Refining a minibinder against a PNPLA domain-containing protein

The target, a PNPLA domain-containing protein or one domain of it: MTKPIRVALSGSGFRLPAHLGALRAIHDAGFDVVELAGTSGGSIVAALYAAGMTLDEMYDLCMSLDWSPMMRFSPWSLLTKQALCNGDALLELLTKHTEGKTFAALDVDLKVIASDLASEAEFQFSRDKTPDVPIALAARASASIPIVFAPVEHNGAVLVDGGCTDNMPASDLTVDEVPRLGIYLVSTDSPLLPGRRGLATLAPRIIDLLLASNEESHVALDTHNGAQIVPIQTGYASSFDRKMPAETRLRLFKDGYSATAAALENLH

The starting 81-residue minibinder: WREELRAVFRIVLTLLFAFFFRRRGGRGYRRIAVKVIRNVVKAIKRFSEDSDGEDILTEEELRRLAEDHGFDREFMEEVLR

The two are predicted to dock like this:
């Protein structure tokens, strides 16, 4: 017996395992995720799930994933696109694992949130608004953090990371009798810790600051909409760690699971 | 350590100002640029509170950096509000 639920996944940087822990807890509690909204790293998890990857397949991917190919410095991209990384490797990864599916092909009502520089507003990819767009392109656009990845141009829109307008997309969920849950990854510690020094760490520090600033949001934004926000403390994990240790990935998963399971016990 | 943090923060802001700068005065990007730069400034201030409570970059330094990159005083007033 399953109960419908609508879920929003916040920006996460490379802390994707925490979102997987949350989704596993939701599944274990007997819920059927009928709608997913995601921003940045949350949109990556949401797109993989909506494309039909099982939670076990997503776990295996996220526990072994090396972000290094996607985060390679590109002097050409910096000169031509004002971005440290060109983003092609990320799009290729997402396209592979989503099998090129469009929003119209999905059983789950997927919403991917980007920010449009041209209109200066939130841009929503969804079945209703962009049925024929590949969900990999939407997630790539949603994760285009300024300076880190080049913007994505789409039908006159100039799309950057969704965290620039809406880091916790609970307000993009359908409002009806189905419960709404927002999974918010909290960065509580400084990613530029005192005691670590040297110019060799400059690029990682730049990326960490950009990721941390992108996670600044108003977590309580949708309290009058009735969505329950589940904060998951993830400050022990570096937003930049391209080769995150297995023990850190496991901790993220377990903390996401535990916080979400506890929140679901209070959901009626 | 503070000097390295100052360098990182200045480089990040310089890159952001260059990213959002347009030849015609940044028209069309203003609202998102304000939000993004405000969030970076908030993160910088949070690092200051976590360290020793002293500002790594002062508001005057922030205004000067923005002006050096072609952003007007009203832009930075919005950011710092």
């Amino acid at each position: 017996m399953t109960k419908p639920i609508r879920v929003a996944l916040s920006g996460s940087g490379f802390r994707l395992p925490a979102h997987l822990g949350a989704l596993r807890a939701i599944h274990d509690a007997g819920f059927d995720v009928v709608e997913l909204a995601g921003t940045s790293g949350g949109s990556i998890v949401a797109a993989l799930y909506a494309a039909g990857m099982t939670l076990d397949e997503m776990y295996d991917l996220c526990m072994s994933l090396d972000w290094s190919p996607m985060m390679r410095f590109s002097p050409w991209s910096l000169l031509t696109k004002q971005a440290l990384c060109n983003g092609d490797a990320l799009l290729e990864l997402l396209t592979k694992h989503t099998e090129g599916k469009t929003f119209a092909a999905l059983d789950v009502d997927l919403k991917v949130i980007a920010s449009d520089l041209a209109s200066e507003a939130e841009f929503q990819f969804s079945r209703d608004k962009t049925p024929d767009v590949p969900i990999a392109l939407a997630a790539r656009a949603s994760a285009s953090i300024p300076i880190v990845f080049a913007p994505v141009e789409h039908n006159g829109a100039v799309l950057v990371d969704g965290g620039c307008t809406d880091n916790m997309p609970a307000s993009d969920l359908t409002v009806d009798e189905v419960p709404r849950l927002g999974i918010y990854l909290v960065s509580t510690d400084s990613p530029l810790l005192p005691g670590r020094r040297g110019l060799a760490t400059l690029a990682p520090r730049i990326i960490d600051l950009l990721l941390a600033s992108n996670e600044e949001s108003h977590v309580a934004l949708d309290t009058h909409n009735g969505a329950q926000i589940v904060p998951i403390q993830t400050g022990y994990a570096s937003s930049f760690d391209r080769k995150m240790p297995a023990e850190t990935r496991l901790r993220l998963f377990k903390d996401g699971y535990s916080a979400t399971a506890a929140a679901l016990e209070n959901l009626h | 350590w503070r000097e390295e943090l100052r360098a990182v923060f200045r480089i990040v802001l310089t890159l952001l100002f260059a990213f959002f700068f347009r030849r015609r005065g940044g028209r069309g990007y203003r609202r998102i640029a304000v939000k993004v730069i405000r969030n970076v400034v908030k993160a910088i201030k949070r690092f200051s509170e976590d360290s020793d409570g002293e500002d790594i970059l002062t508001e005057e330094e922030l205004r000067r950096l923005a002006e050096d990159h072609g952003f007007d005083r009203e832009f930075m007033e919005e950011v710092l509000r």

The binder lay across the site with two helices. The first set Val8, Phe9 and Val12 against a largely hydrophobic target surface including Leu192, Leu202, Ile206 and Leu209, while its Leu15, Leu16 and Phe19 gathered around target Ile147. The second ran from target Glu120 past Cys164 and Ser213 to the loop holding Pro191 and Leu192. All structures and shifts in binding described here came from a computer model assessing predicted interfaces, not from measurement. Each variant was made from, and compared with, the best design so far, called the reference. Changes always name binder residues.

1. Gly25His altered the loop between the helices, where the glycine had no stable contact with the target. Predicted affinity rose, and this variant became the reference. The histidine found no lasting partner either, and binder Leu16 lost touch with target Leu210, so the contacts did not explain the gain. Replacing a flexible glycine may have restricted the loop's shape.

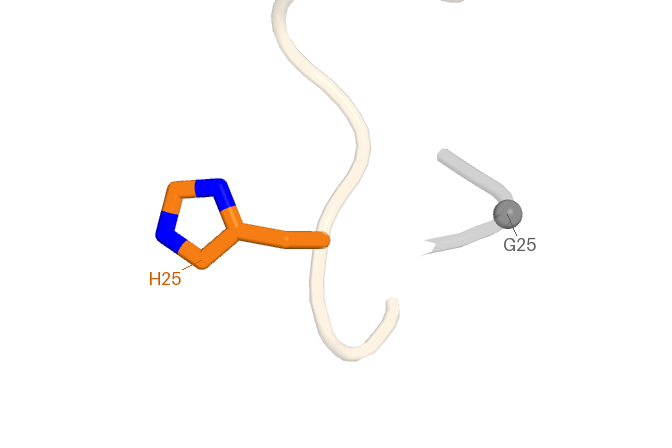
Gly25His, with the old binder laid onto the new pose, the old side chain gray and the new one orange; target residues, blue in other close-ups, are too distant to appear. Throughout, dashed lines are the polar contacts of just the one model drawn; the description keeps to bonds found in a majority of the models.

2. Leu16Lys + Arg31Tyr replaced a first-helix leucine resting against target Ile147 and a second-helix arginine that formed a salt bridge with target Glu120. Computed binding went down sharply, and the reference was kept. The variant could not be placed reliably on the target. Burying a charge in a hydrophobic patch and removing a salt bridge were both plausible causes, but their effects could not be separated.

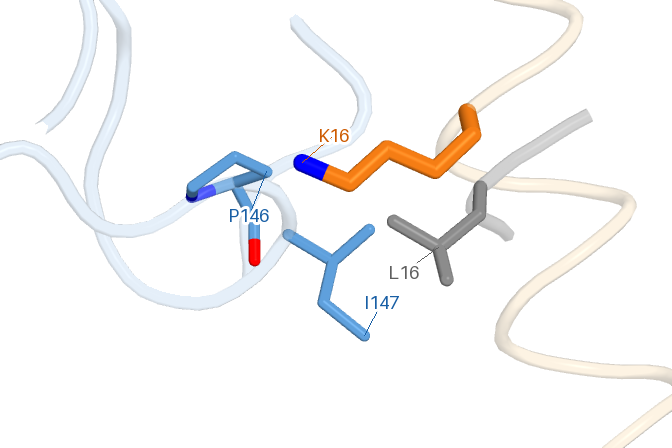
Leu16Lys, laid onto the earlier design's pose, beside target Pro146 and Ile147.

3. Ala18Arg + Tyr29Leu changed a first-helix alanine that grazed target Gln82 and a loop tyrosine whose backbone hydrogen-bonded to target Glu120. The pair raised predicted affinity and was carried forward. Arg18 and Leu29 only brushed those same partners. Elsewhere, binder Phe20 gained target Pro146, binder Phe19 lost target Leu117, and a backbone hydrogen bond to Glu120 passed from binder Arg30 to Ile32. The benefit may have come from this resettling around the loop, though neither change could be credited alone.

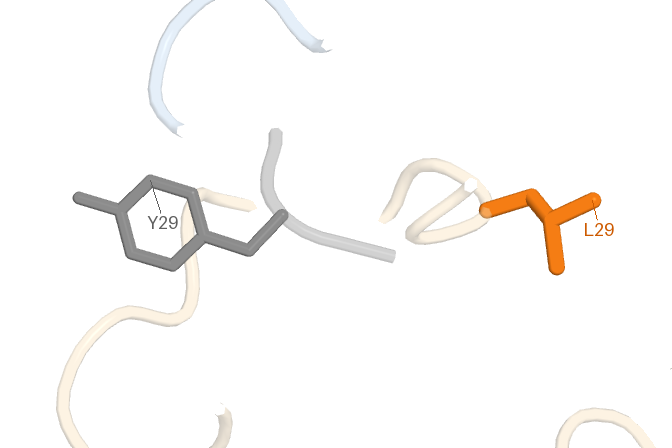
Tyr29Leu, with the old binder laid onto the new pose and no target residue near enough to draw.

4. Arg22His exchanged a first-helix residue lying against target Gln82. Computed binding held level, so the reference stood. Histidine kept the Gln82 contact, suggesting that it did not require arginine's length or charge. Binder Ile32 lost its contact with target Cys164 at no evident cost.

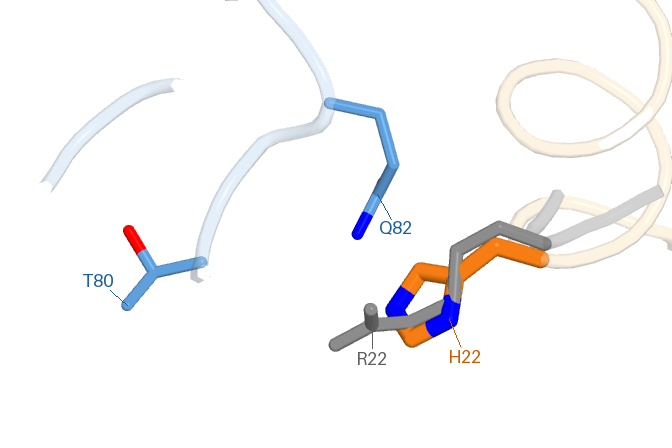
Arg22His beside target Thr80 and Gln82.

5. Ala7Val + Arg30Asn + Lys35Gln changed a first-helix alanine with no regular partner, a loop arginine that skimmed target Glu120, and a second-helix lysine against target Cys164. Predicted affinity was essentially unchanged, and none was adopted. Val7 reached target Leu199, while Asn30 met Glu120 and hydrogen-bonded to the backbone of target Leu117. However, Gln35 only grazed target Asn214, and binder Ile32 lost its backbone bond to Glu120. Gains and losses may have cancelled.

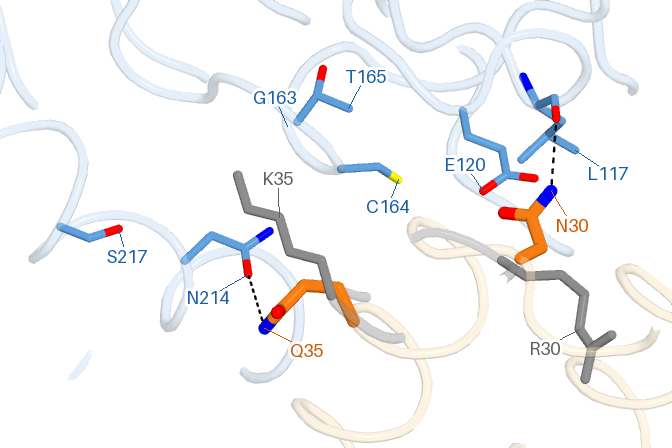
Lys35Gln and Arg30Asn, with target residues including Leu117, Glu120, Cys164 and Asn214.

6. Arg22Phe + Lys35Asp + Phe47Trp replaced residues touching target Gln82, Cys164 and Leu192, respectively. There was no clear shift in computed binding, and the reference remained. Phe22 kept Gln82, Asp35 made no stable contact, and Trp47 on the second helix touched target Leu209 as well as Leu192. Either the larger ring offset the loss at position 35, or these contacts mattered little.

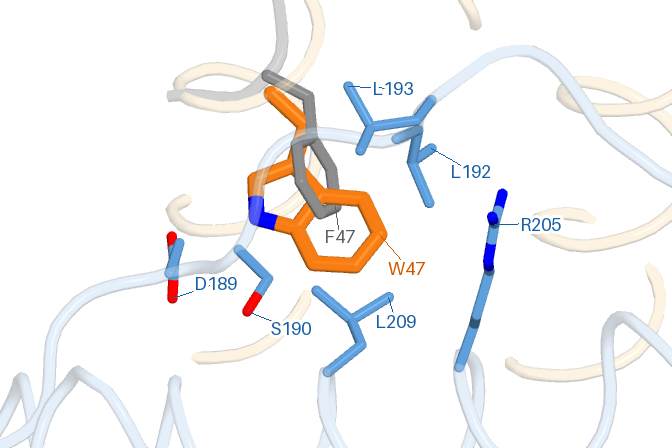
Phe47Trp near target Leu192, Leu193, Arg205 and Leu209.

7. Val36Ile enlarged a second-helix side chain that sat against target Cys164. Predicted affinity fell, so valine stayed. Isoleucine still touched Cys164, but the surrounding packing shifted. Binder Ile11 and Phe19 gained target Leu199 and Leu117, while binder Val12, Phe20 and Ile32 lost target Leu210, Pro146 and Cys164, respectively. The extra carbon probably crowded a snug spot and nudged the helices into a poorer fit.

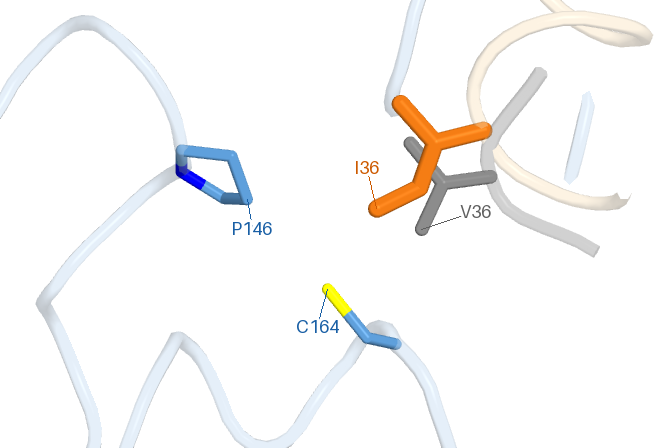
Val36Ile beside target Pro146 and Cys164.

8. Arg23Tyr + Lys35Arg + Phe47Tyr involved both helices. Arg23 had hydrogen-bonded to target Gln82 and the Lys81 backbone while touching target Leu117 and Pro151; Lys35 had rested on target Cys164, and Phe47 on target Leu192. Computed binding went up, making this the reference. Tyr23 kept the Lys81 backbone bond and lay against target Lys81, Pro151 and Val158. Arg35 hydrogen-bonded to the backbones of target Cys164 and Thr165. Tyr47 touched target Pro191 and Leu192 and bonded to the latter's backbone, while binder Arg22 gained a bond to the backbone of target Thr80. Side chains that both packed and reached exposed backbone groups apparently suited this surface, although no single change was isolated.

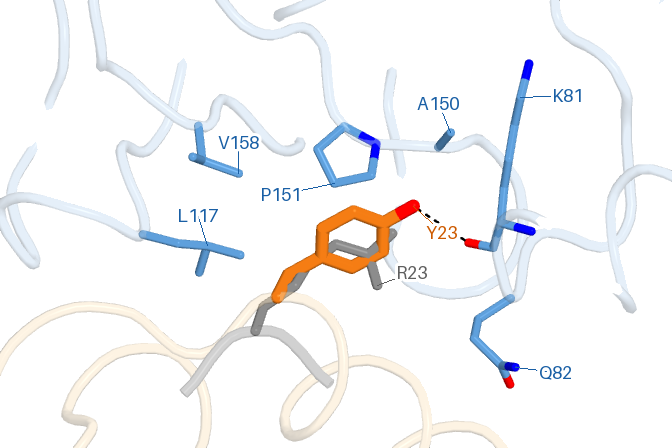
Arg23Tyr among target Lys81, Gln82, Leu117, Pro151 and Val158.

9. Trp1Leu + Arg22His + Lys42Arg changed the terminal tryptophan, which brushed target Pro194, Arg196 and Arg197, the arginine bonded to target Thr80, and a second-helix lysine with no stable contact. Predicted affinity stayed about where it was, and the changes were dropped. Neither Leu1 nor Arg42 engaged the target, and His22 kept only Gln82. Binder Tyr23 gained target Leu117, while the salt bridge from binder Arg46 to target Glu216 disappeared. The lost contacts seemed either minor or compensated.

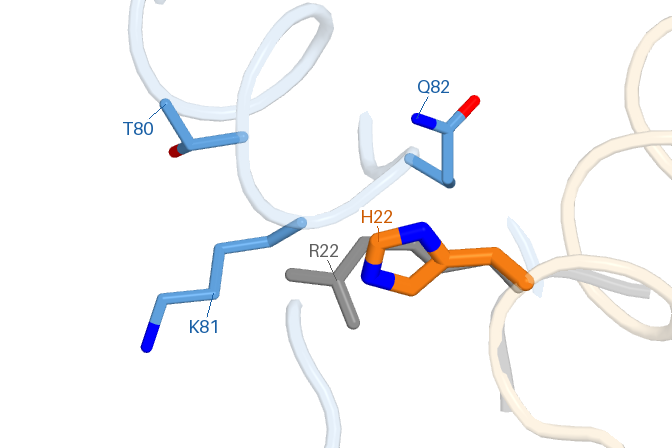
Arg22His with target Thr80, Lys81 and Gln82.

10. Arg22His was then made alone, removing the arginine that bonded to the target's Thr80 backbone and leaned on its Gln82. Computed binding hardly moved, leaving the reference in place. Histidine again kept Gln82 without the Thr80 bond, and binder Tyr23 again picked up target Leu117. That hydrogen bond thus appeared dispensable, perhaps because water could satisfy the backbone about as well.

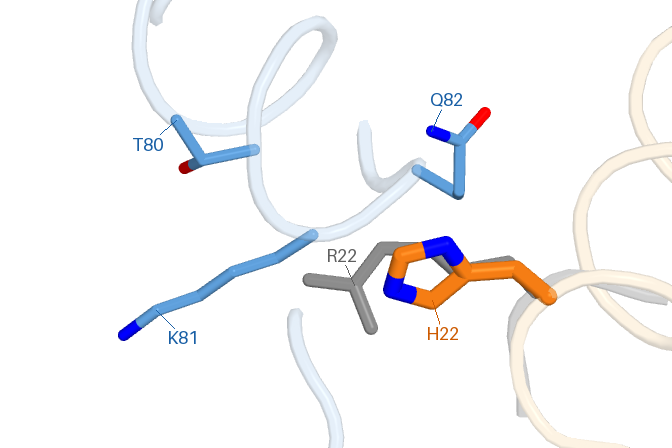
The single change Arg22His, next to target Thr80, Lys81 and Gln82.

11. Trp1Leu + His25Pro + Val40Leu replaced the loosely engaged terminal tryptophan, the loop histidine that by now touched target Ala118, and a second-helix valine that grazed target Leu209 and Ser213. The variant matched the reference in predicted affinity and was not kept. Leu1 met target Pro194, Pro25 lay against target Leu117, Ala118 and Val158, and Leu40 had no consistent contact. Proline, like histidine, is less flexible than glycine, which fitted the idea that restraint helped at position 25.

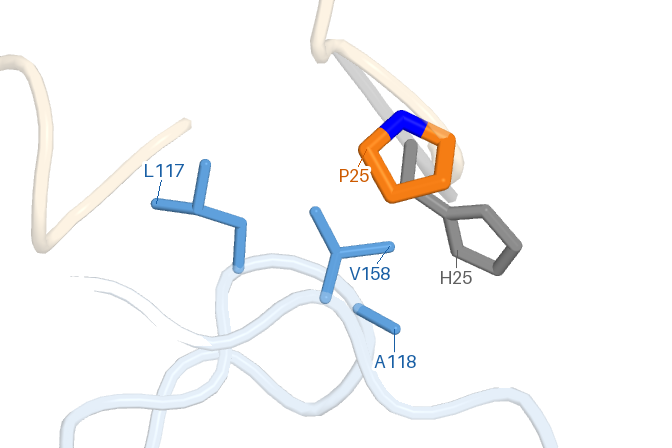
His25Pro near target Leu117, Ala118 and Val158.

12. Val40Leu + Lys42Arg combined changes to the valine at the edge of target Leu209 and Ser213 and the lysine that lacked a partner. Neither a rise nor a fall emerged in computed binding, and the reference was retained. This time Leu40 nestled against target Leu209 and Leu210, while Arg42 stayed free. Since Leu40 had not made these contacts in the previous variant, they were probably marginal.

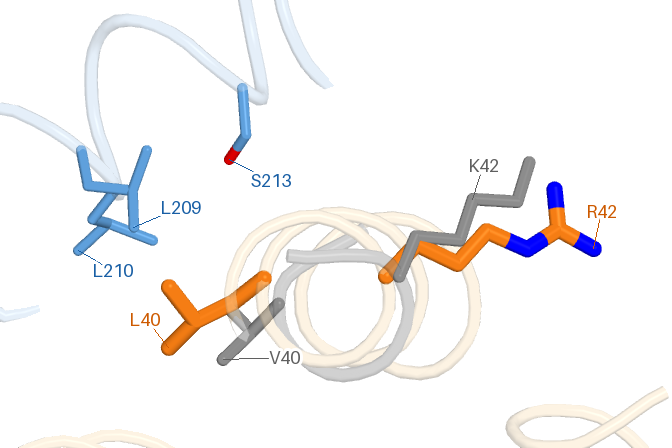
Val40Leu and Lys42Arg, with target Leu209, Leu210 and Ser213.

13. Leu5Phe + Tyr47Ser changed two residues that touched target Leu192, the tyrosine also bonding to its backbone and touching target Pro191. Predicted affinity remained comparable, and the reference did not change. Phe5 lay against target Leu202 instead, while Ser47 preserved both the Leu192 contact and the hydrogen bond. Binder Ala43 and Asp50 gained target Leu209 and Pro191. The hydroxyl shared by serine and tyrosine may have mattered more than the ring, though the new packing could have hidden a loss.

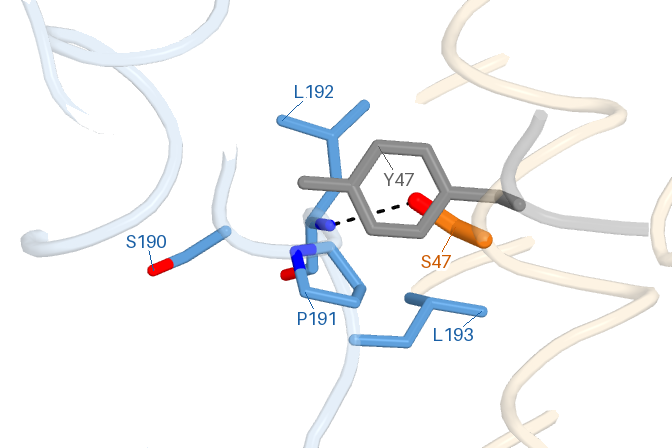
Tyr47Ser beside target Ser190, Pro191, Leu192 and Leu193.

14. Leu29Met altered a loop residue that by then had no persistent target contact. The change sent computed binding down, so leucine stayed. Met29 touched target Leu117 and formed a backbone-to-backbone hydrogen bond with it, while the backbone bond to target Glu120 moved from binder Ile32 back to Arg30. This reversed the shift in variant 3, suggesting a less favorable loop arrangement. Loss of the Ile32 bond was not a full explanation, because variant 5 had tolerated it.

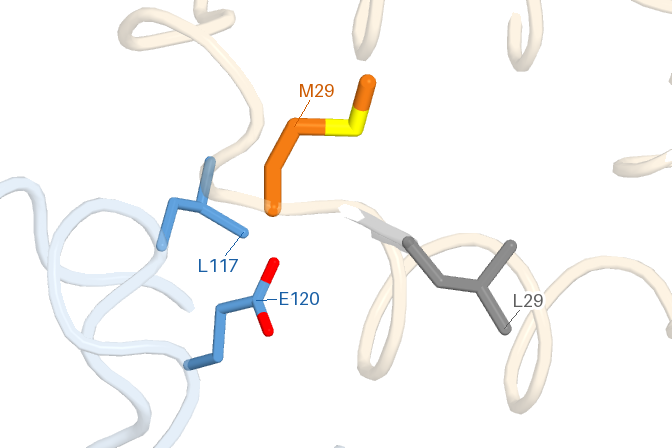
Leu29Met, with the old binder laid onto the new pose, near target Leu117 and Glu120.

The best design overall was variant 8, carrying Ala18Arg + Arg23Tyr + Gly25His + Tyr29Leu + Lys35Arg + Phe47Tyr. Its predicted affinity was far above that of the start, and its interface was modelled with confidence.

Its sequence: WREELRAVFRIVLTLLFRFFFRYRHGRGLRRIAVRVIRNVVKAIKRYSEDSDGEDILTEEELRRLAEDHGFDREFMEEVLR

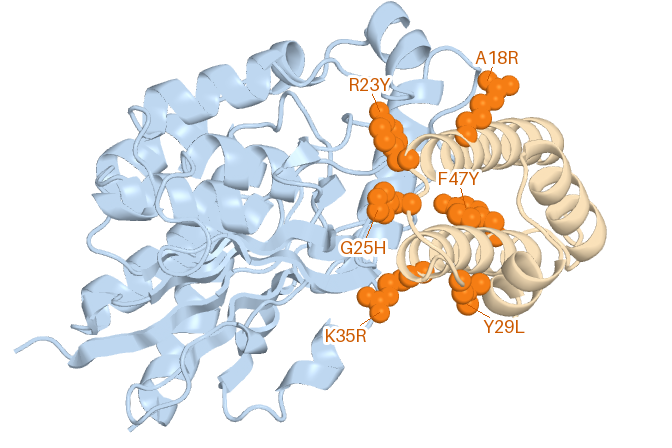
The whole final complex, with the target pale blue, the binder pale orange and side chains that differ from the start shown as orange spheres.

For this target, the predictions favored a hydrophobic face on the binder's first helix: Leu5, Val8, Phe9 and Val12 along target Leu192, Leu202, Ile206 and Leu209, and Leu15, Leu16, Phe19 and Phe20 around target Pro146 and Ile147. On the second helix, Ile32 bridged target Leu117, Glu120 and Cys164, with a compact valine preferred at position 36. Around this core they favored, as a group, side chains able to hydrogen-bond to the target backbone: tyrosine at 23, arginine at 35 and a hydroxyl-bearing residue at 47. The binder's loop did well with histidine rather than glycine at 25 and with leucine at 29, which arrived alongside Arg18, while positions 1, 22, 40 and 42 tolerated the changes tried. The predictions argued against isoleucine at 36, methionine at 29 and, most strongly, lysine at 16 combined with tyrosine in place of the salt-bridging Arg31.